Shaping a helical minibinder against a thioredoxin domain

The target is a thioredoxin domain-containing protein from Lactobacillales.

Target sequence: MTFQTDKITYQDAIKLGKDTAKVKVVEYYNLACPDALNYQEQFAFFLDPLIQTGQVQRILKHYDKTSPRLQKGNLVHDYIDYDNQEAAYTMADQYLRSQNDWARLDLDKVEAYLAQQGRVQQDNSELAARVFEEAQAVGVGAVPTVFIEDQAFVETVDPEAFKQAIMERI

Starting minibinder, 67 residues: MSERSRRRRRRKFTAERLERFLKLFKELYDEIVEKLSSSGDTSPEEVEELREAFLKHLEEYLEEYLA

Co-folded model of the target and the binder:
Amino acid sequence: MTFQTDKITYQDAIKLGKDTAKVKVVEYYNLACPDALNYQEQFAFFLDPLIQTGQVQRILKHYDKTSPRLQKGNLVHDYIDYDNQEAAYTMADQYLRSQNDWARLDLDKVEAYLAQQGRVQQDNSELAARVFEEAQAVGVGAVPTVFIEDQAFVETVDPEAFKQAIMERI
Amino acid sequence: MSERSRRRRRRKFTAERLERFLKLFKELYDEIVEKLSSSGDTSPEEVEELREAFLKHLEEYLEEYLA
């Protein structure tokens, strides 16, 4: 097994849905990642009704990365107020879906972009370090990496396999 | 469209993609409803709530990507 899934936690994340949900979908991703946008566009609509009715909880973890593009996402992660979960998801979803407006800008221009939109830096360095250390301990490299318990989906998610993983556990 | 500045338009569905999406969504809904109904752990009211949630989210999704 290439992943240490027993090291996954439900902390330092944006949570959608009830803690009592039978199925946890734990997602490590970066807001500048194009594959993360593809995942969100394809699977958020599928999961949202299951979240609303209490079958699924999504646990979204922002994983800071070192590549030039993903470093822009690292900066945006530092502006998310994780203490306000609803607002945190709203901002994360907005910036993920609009990544082409900011992810190719130089870092100082991304910072200016956030400031112009009225965003306030939250200084999330300790949270970001904990998520980074957890992702490393689990064995996450590429983003997105999505776990349904011990089953992993890396970068490109096959819809039929994803459906089956959910159905096996509901 | 090949330009990356036009990625927003990549969210629009062709008729073929929309049909495949709707089929997959309906298959997932039908399978989940059948499993929950047959298990006896979910009341008919809860199953109807799930149905309504699915339809509402499908409508919202189509409005976002068809507009």
């Amino acid at each position: 097994m290439t992943f240490q899934t027993d090291k996954i936690t439900y902390q330092d994340a944006i949570k959608l849905g009830k803690d009592t949900a039978k199925v946890k979908v734990v997602e490590y991703y970066n807001l500048a990642c194009p594959d993360a946008l593809n995942y969100q566009e394809q699977f958020a609509f599928f999961l949202d009704p299951l979240i609303q009715t209490g079958q699924v909880q999504r646990i979204l973890k922002h994983y800071d990365k070192t590549s030039p593009r993903l470093q822009k996402g690292n900066l945006v992660h530092d502006y998310i107020d994780y203490d306000n979960q609803e607002a945190a998801y709203t901002m994360a979803d907005q910036y993920l879906r609009s990544q082409n407006d900011w992810a190719r800008l130089d870092l100082d221009k991304v910072e200016a972009y956030l400031a112009q939109q009225g965003r306030v830096q939250q200084d999330n360095s300790e949270l970001a370090a904990r998520v980074f250390e957890e992702a490393q301990a689990v064995g996450v490299g590429a983003v997105p990496t999505v776990f349904i318990e011990d089953q992993a989906f890396v970068e490109t998610v096959d819809p039929e396999a994803f459906k089956q993983a959910i159905m096996e556990r509901i | 469209m090949s330009e990356r500045s036009r990625r927003r338009r990549r969210r629009k569905f062709t008729a073929e993609r929309l049909e495949r999406f709707l089929k997959l969504f309906k298959e997932l809904y039908d399978e989940i409803v059948e499993k929950l109904s047959s298990s006896g752990d979910t009341s008919p009211e809860e199953v109807e709530e799930l149905r309504e949630a699915f339809l509402k989210h499908l409508e919202e999704y189509l409005e976002e990507y068809l507009a």

The site is mostly helical, spanning the target's Glu41 to Thr53 and Val157 to Ile170. Structures and outcomes here all come from computation, not measurement. Each design mutates the best binder so far, called the baseline. The starting baseline has no reliably modelled binding position.

The first design pairs F21M, in the binder's second helix, with the loop mutation D41W, and is expected to hurt. Its placement is as uncertain as before, so contacts offer no explanation.

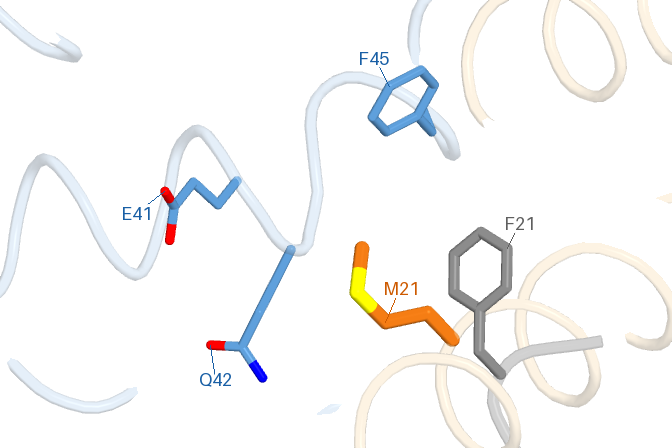
F21M near the target's Glu41, Gln42 and Phe45, with the old side chain gray, the new one orange and target residues blue. Throughout, dashed lines are the polar contacts of just the one model drawn; the text counts only contacts that most of the models share.

R11Y, in a loop, and F54A, in the third helix, are predicted to be strongly beneficial and enter the baseline. The binder now docks, with Ala54 against the target's Pro49, while Tyr11 makes no lasting contact. Removing a bulky ring may let the helix approach, though neither mutation is tested alone.

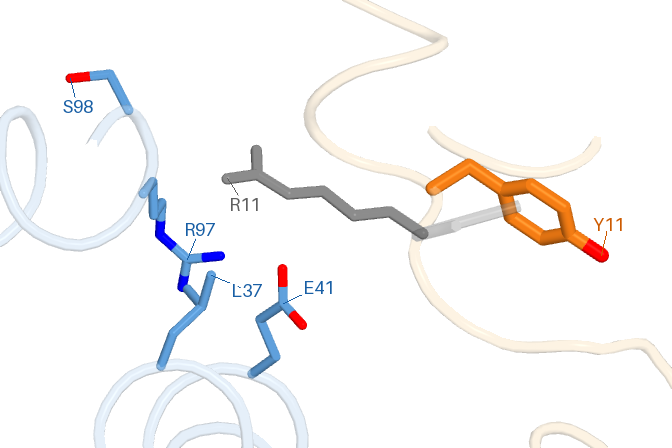
R11Y with the target's Leu37, Glu41, Arg97 and Ser98.

L50Y, in the third helix, is expected to hurt. The binder's leucine rests against the target's Pro49, Leu50 and Thr53; with tyrosine, docking becomes uncertain. The larger ring probably suits this patch poorly.

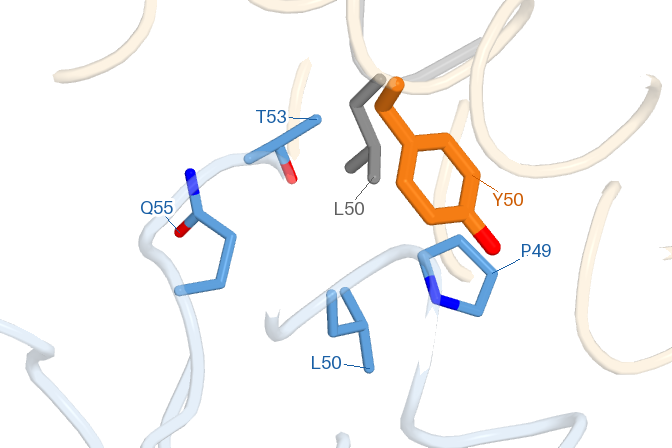
L50Y with the target's Pro49, Leu50 and Thr53.

Together, A53F and A54K are predicted to be strongly deleterious. The binder's Ala53 grazes the target's Pro49, Gln52 and Thr53, and Ala54 sits on that same proline. Enlarging both leaves no dependable pose, suggesting little spare room.

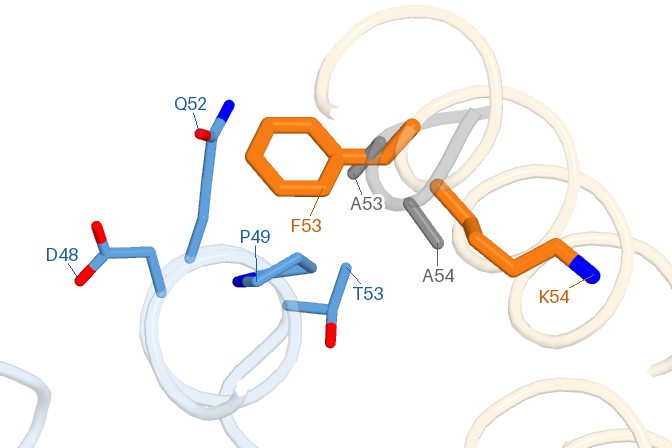
A53F and A54K with the target's Asp48, Pro49, Gln52 and Thr53.

Combining K35Y with A53R is expected to hurt badly. In the baseline, the binder's Lys35 hydrogen-bonds to the target backbone at Met167 and Ile170; the variant has no settled position. Losing that flexible donor, crowding position 53, or both could be responsible.

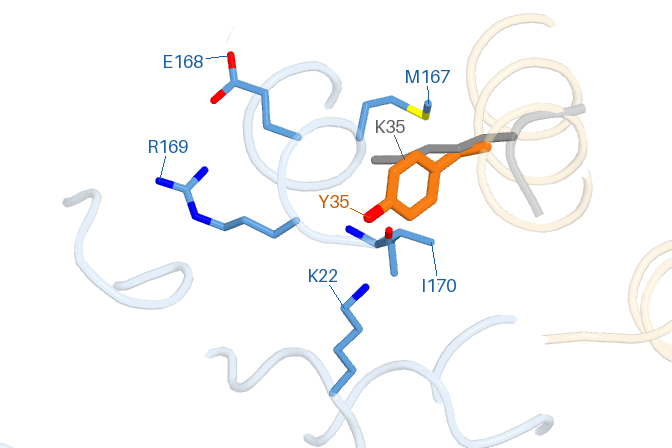
K35Y, overlaid on the earlier pose, with the target's Met167 and Ile170.

F25T and E31S, both in the second helix, are predicted to be deleterious. The binder's Phe25 covers the target's Phe45, Phe46 and Pro49, whereas threonine reaches only Phe46. Ser31 still touches the target's Met167 but lacks glutamate's salt bridge to Lys163. Either loss could matter.

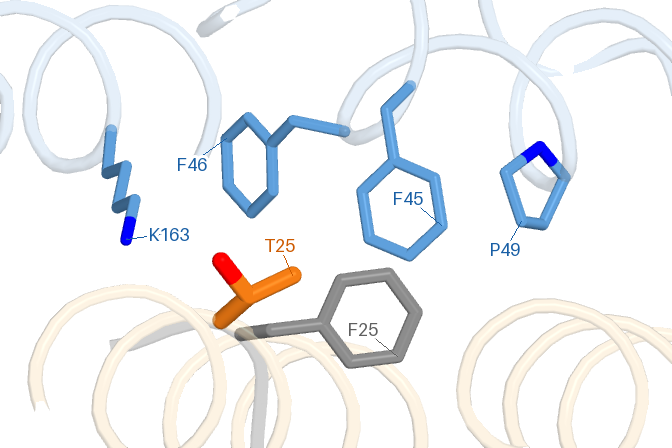
F25T with the target's Phe45, Phe46 and Pro49.

For L24W with Y29I, the predicted effect is strongly deleterious. The binder's Leu24 fits against the target's Phe46, Pro159 and Glu160, while Tyr29 lies on Pro49 and Leu50 and hydrogen-bonds to the target backbone. The variant cannot be placed reliably; tryptophan may be too large, and isoleucine has no hydroxyl to offer.

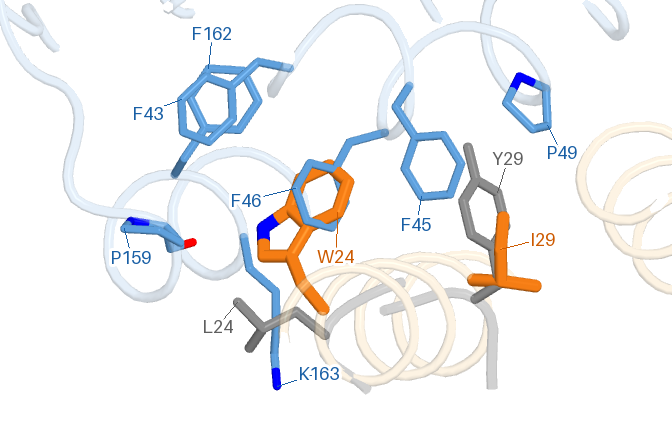
L24W and Y29I, overlaid on the earlier pose, with the target's Phe46, Pro49 and Pro159.

F21L alone is expected to help greatly and joins the baseline. Phenylalanine touches the target's Gln42 and Phe46; leucine keeps both and adds Phe43 and Pro159. The binder's Arg17 gains a hydrogen bond to the target's Gln42, and Arg20 a salt bridge to Asp158, although some contacts elsewhere lapse. The compact, branched side chain apparently lets this end of the helix seat better.

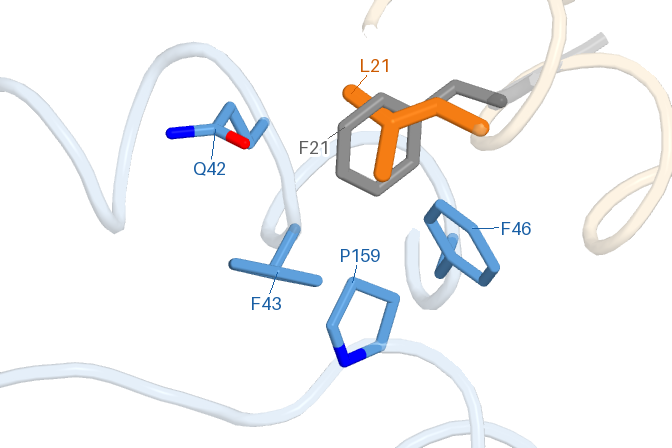
F21L with the target's Gln42, Phe43, Phe46 and Pro159.

The pair L24Y and Y61Q is expected to hurt considerably. The binder's Leu24 nestles among the target's Phe46, Pro159, Glu160 and Lys163, and Tyr61 lies on Phe45 while hydrogen-bonding to the Glu41 backbone. Docking again becomes doubtful with a ring at position 24, though losing the ring at 61 could also explain it.

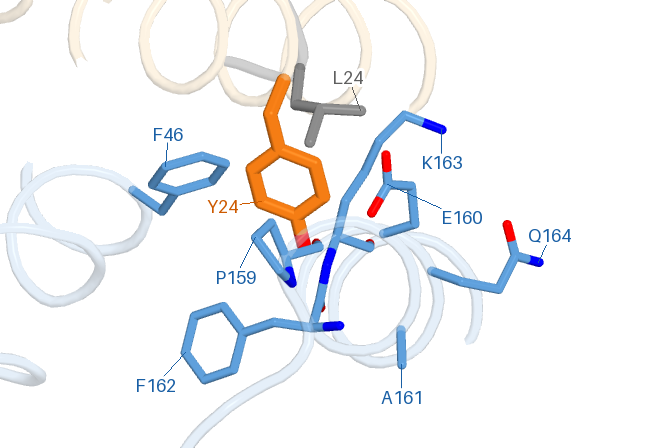
L24Y, overlaid on the earlier pose, with the target's Phe46, Pro159, Glu160 and Lys163.

R17D with E27D is predicted to be highly deleterious. Aspartate at binder position 17 loses arginine's hydrogen bond to the target's Gln42 and its contact with Pro159, while position 27 skims the target's Lys163 either way. The short, acidic replacement at 17, near the target's own acidic residues, is the likelier cause.

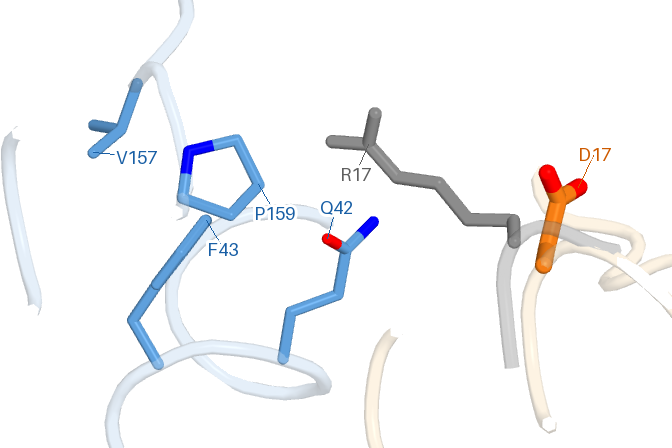
R17D with the target's Gln42, Phe43 and Pro159.

Introducing R17F and L28I is expected to hurt severely, and leaves no trustworthy pose. Phenylalanine cannot supply arginine's hydrogen bond. The binder's Leu28 lies against the target's Lys163, Ile166 and Met167, where isoleucine, branching nearer the backbone, might fit less well. Their contributions cannot be separated.

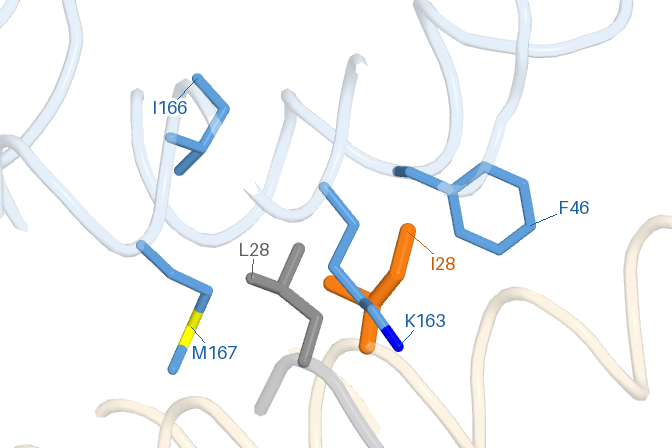
L28I with the target's Phe46, Lys163, Ile166 and Met167.

E3Y and H57T are predicted to be beneficial, and both are carried forward. Position 3, in the first helix, makes no persistent contact before or after. The binder's His57 touches the target's Asp48, Pro49 and Gln52; threonine lies against Phe45 and Pro49 and hydrogen-bonds to Gln52. Its methyl and hydroxyl plausibly suit this partly polar edge, although it is not tested alone.

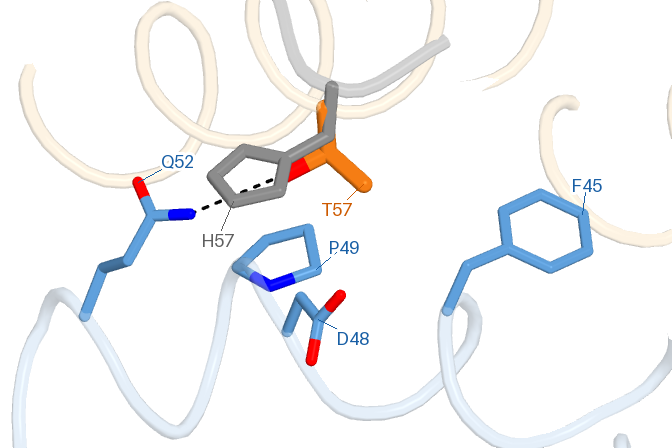
H57T with the target's Phe45, Asp48, Pro49 and Gln52.

L50Y returns alongside R10S, and the design is expected to hurt substantially. Binder position 10 has no stable contact with either side chain. Tyr50 keeps the target's Pro49 and Leu50 but loses Thr53, and the binder shifts, breaking the bond from its Arg17 to the target's Gln42. This echoes the earlier penalty for tyrosine alone.

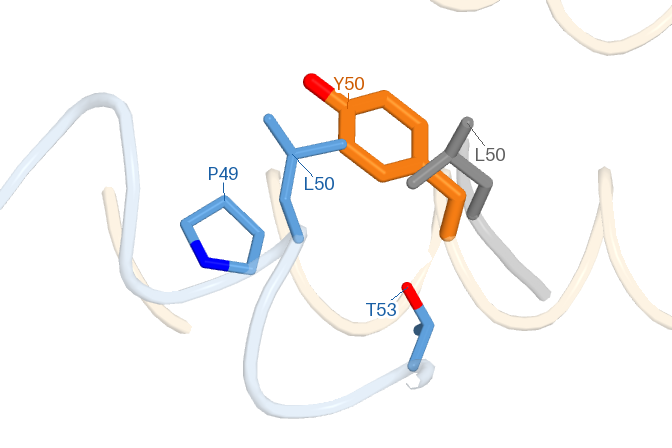
L50Y with the target's Pro49, Leu50 and Thr53.

R10S with L28M is predicted to be neutral, so the baseline stands. The binder's Ser10 stays clear, while Met28 retains leucine's partners and adds the target's Phe46. A flexible hydrophobic chain seems tolerated here, though the extra contact brings no evident gain.

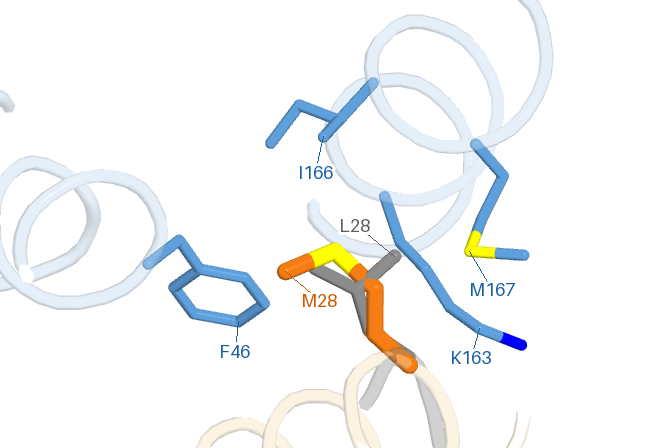
L28M with the target's Phe46, Lys163, Ile166 and Met167.

Pairing R10S with the loop mutation K12L is expected to make little difference, and neither is kept. The binder's Ser10 brushes the target's Glu41, as Lys12 did; Leu12 brushes Glu41 and Asn38. Such glancing contacts probably contribute little.

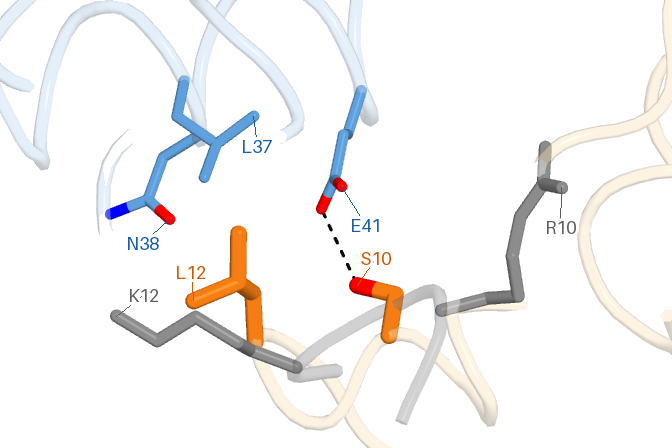
K12L and R10S with the target's Leu37, Asn38 and Glu41.

On its own, R10S is predicted to be neutral and is not adopted. Arginine has no consistent partner, and serine only grazes the target's Glu41. This points to the other mutation, L50Y, as the source of their earlier joint penalty.

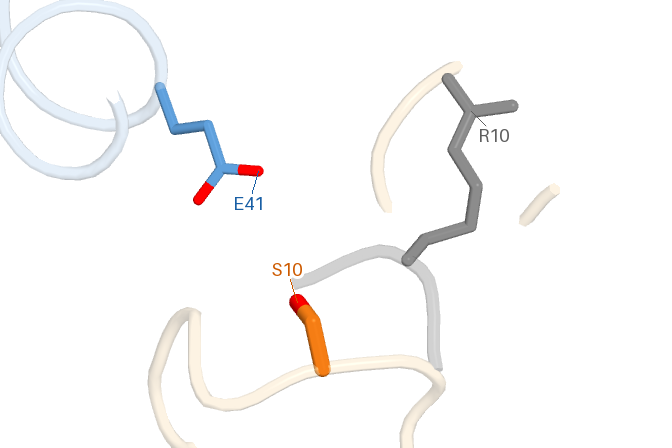
R10S, with the old binder overlaid on the new pose, beside the target's Glu41.

The best design carries E3Y, R11Y, F21L, F54A and H57T. It is predicted to bind far better than the start, through a confidently modelled interface in which its Tyr11 now meets the target's Glu41 and its Arg20 forms a salt bridge with the target's Glu160.

Final sequence: MSYRSRRRRRYKFTAERLERLLKLFKELYDEIVEKLSSSGDTSPEEVEELREAALKTLEEYLEEYLA

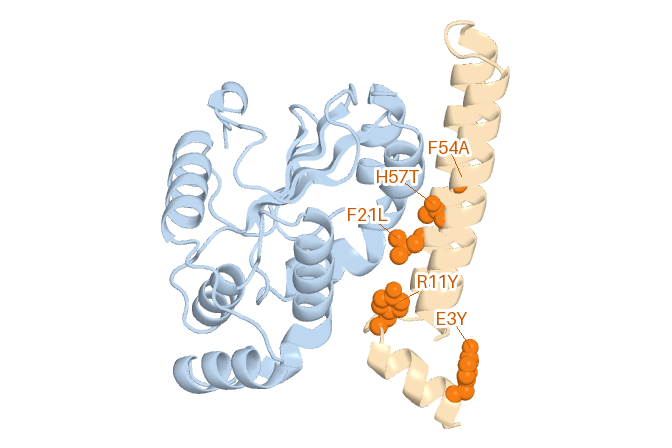
The final complex, with the target pale blue, the binder pale orange and side chains differing from the start as orange spheres.

For this target, the predictions favor a hydrophobic face on the binder's second helix: leucine at 21 and 24 against the target's Phe46 and Pro159, aromatics at 25 and 29 beside Pro49, and leucine or methionine at 28 against Ile166 and Met167. Polar binder residues border it, with Arg17 bonding to the target's Gln42, Glu31 to Lys163, and Lys35 to the backbone at Met167. On the third helix, the favored residues are Leu50, alanines at 53 and 54 and Thr57 around the target's Pro49, with Tyr61 over its Phe45. The clearest things to avoid are phenylalanine at binder position 21 and tyrosine at 50. Bulk at 24, 53 or 54 and removal of the bordering polar groups also look unfavorable, though that evidence comes only from paired mutations.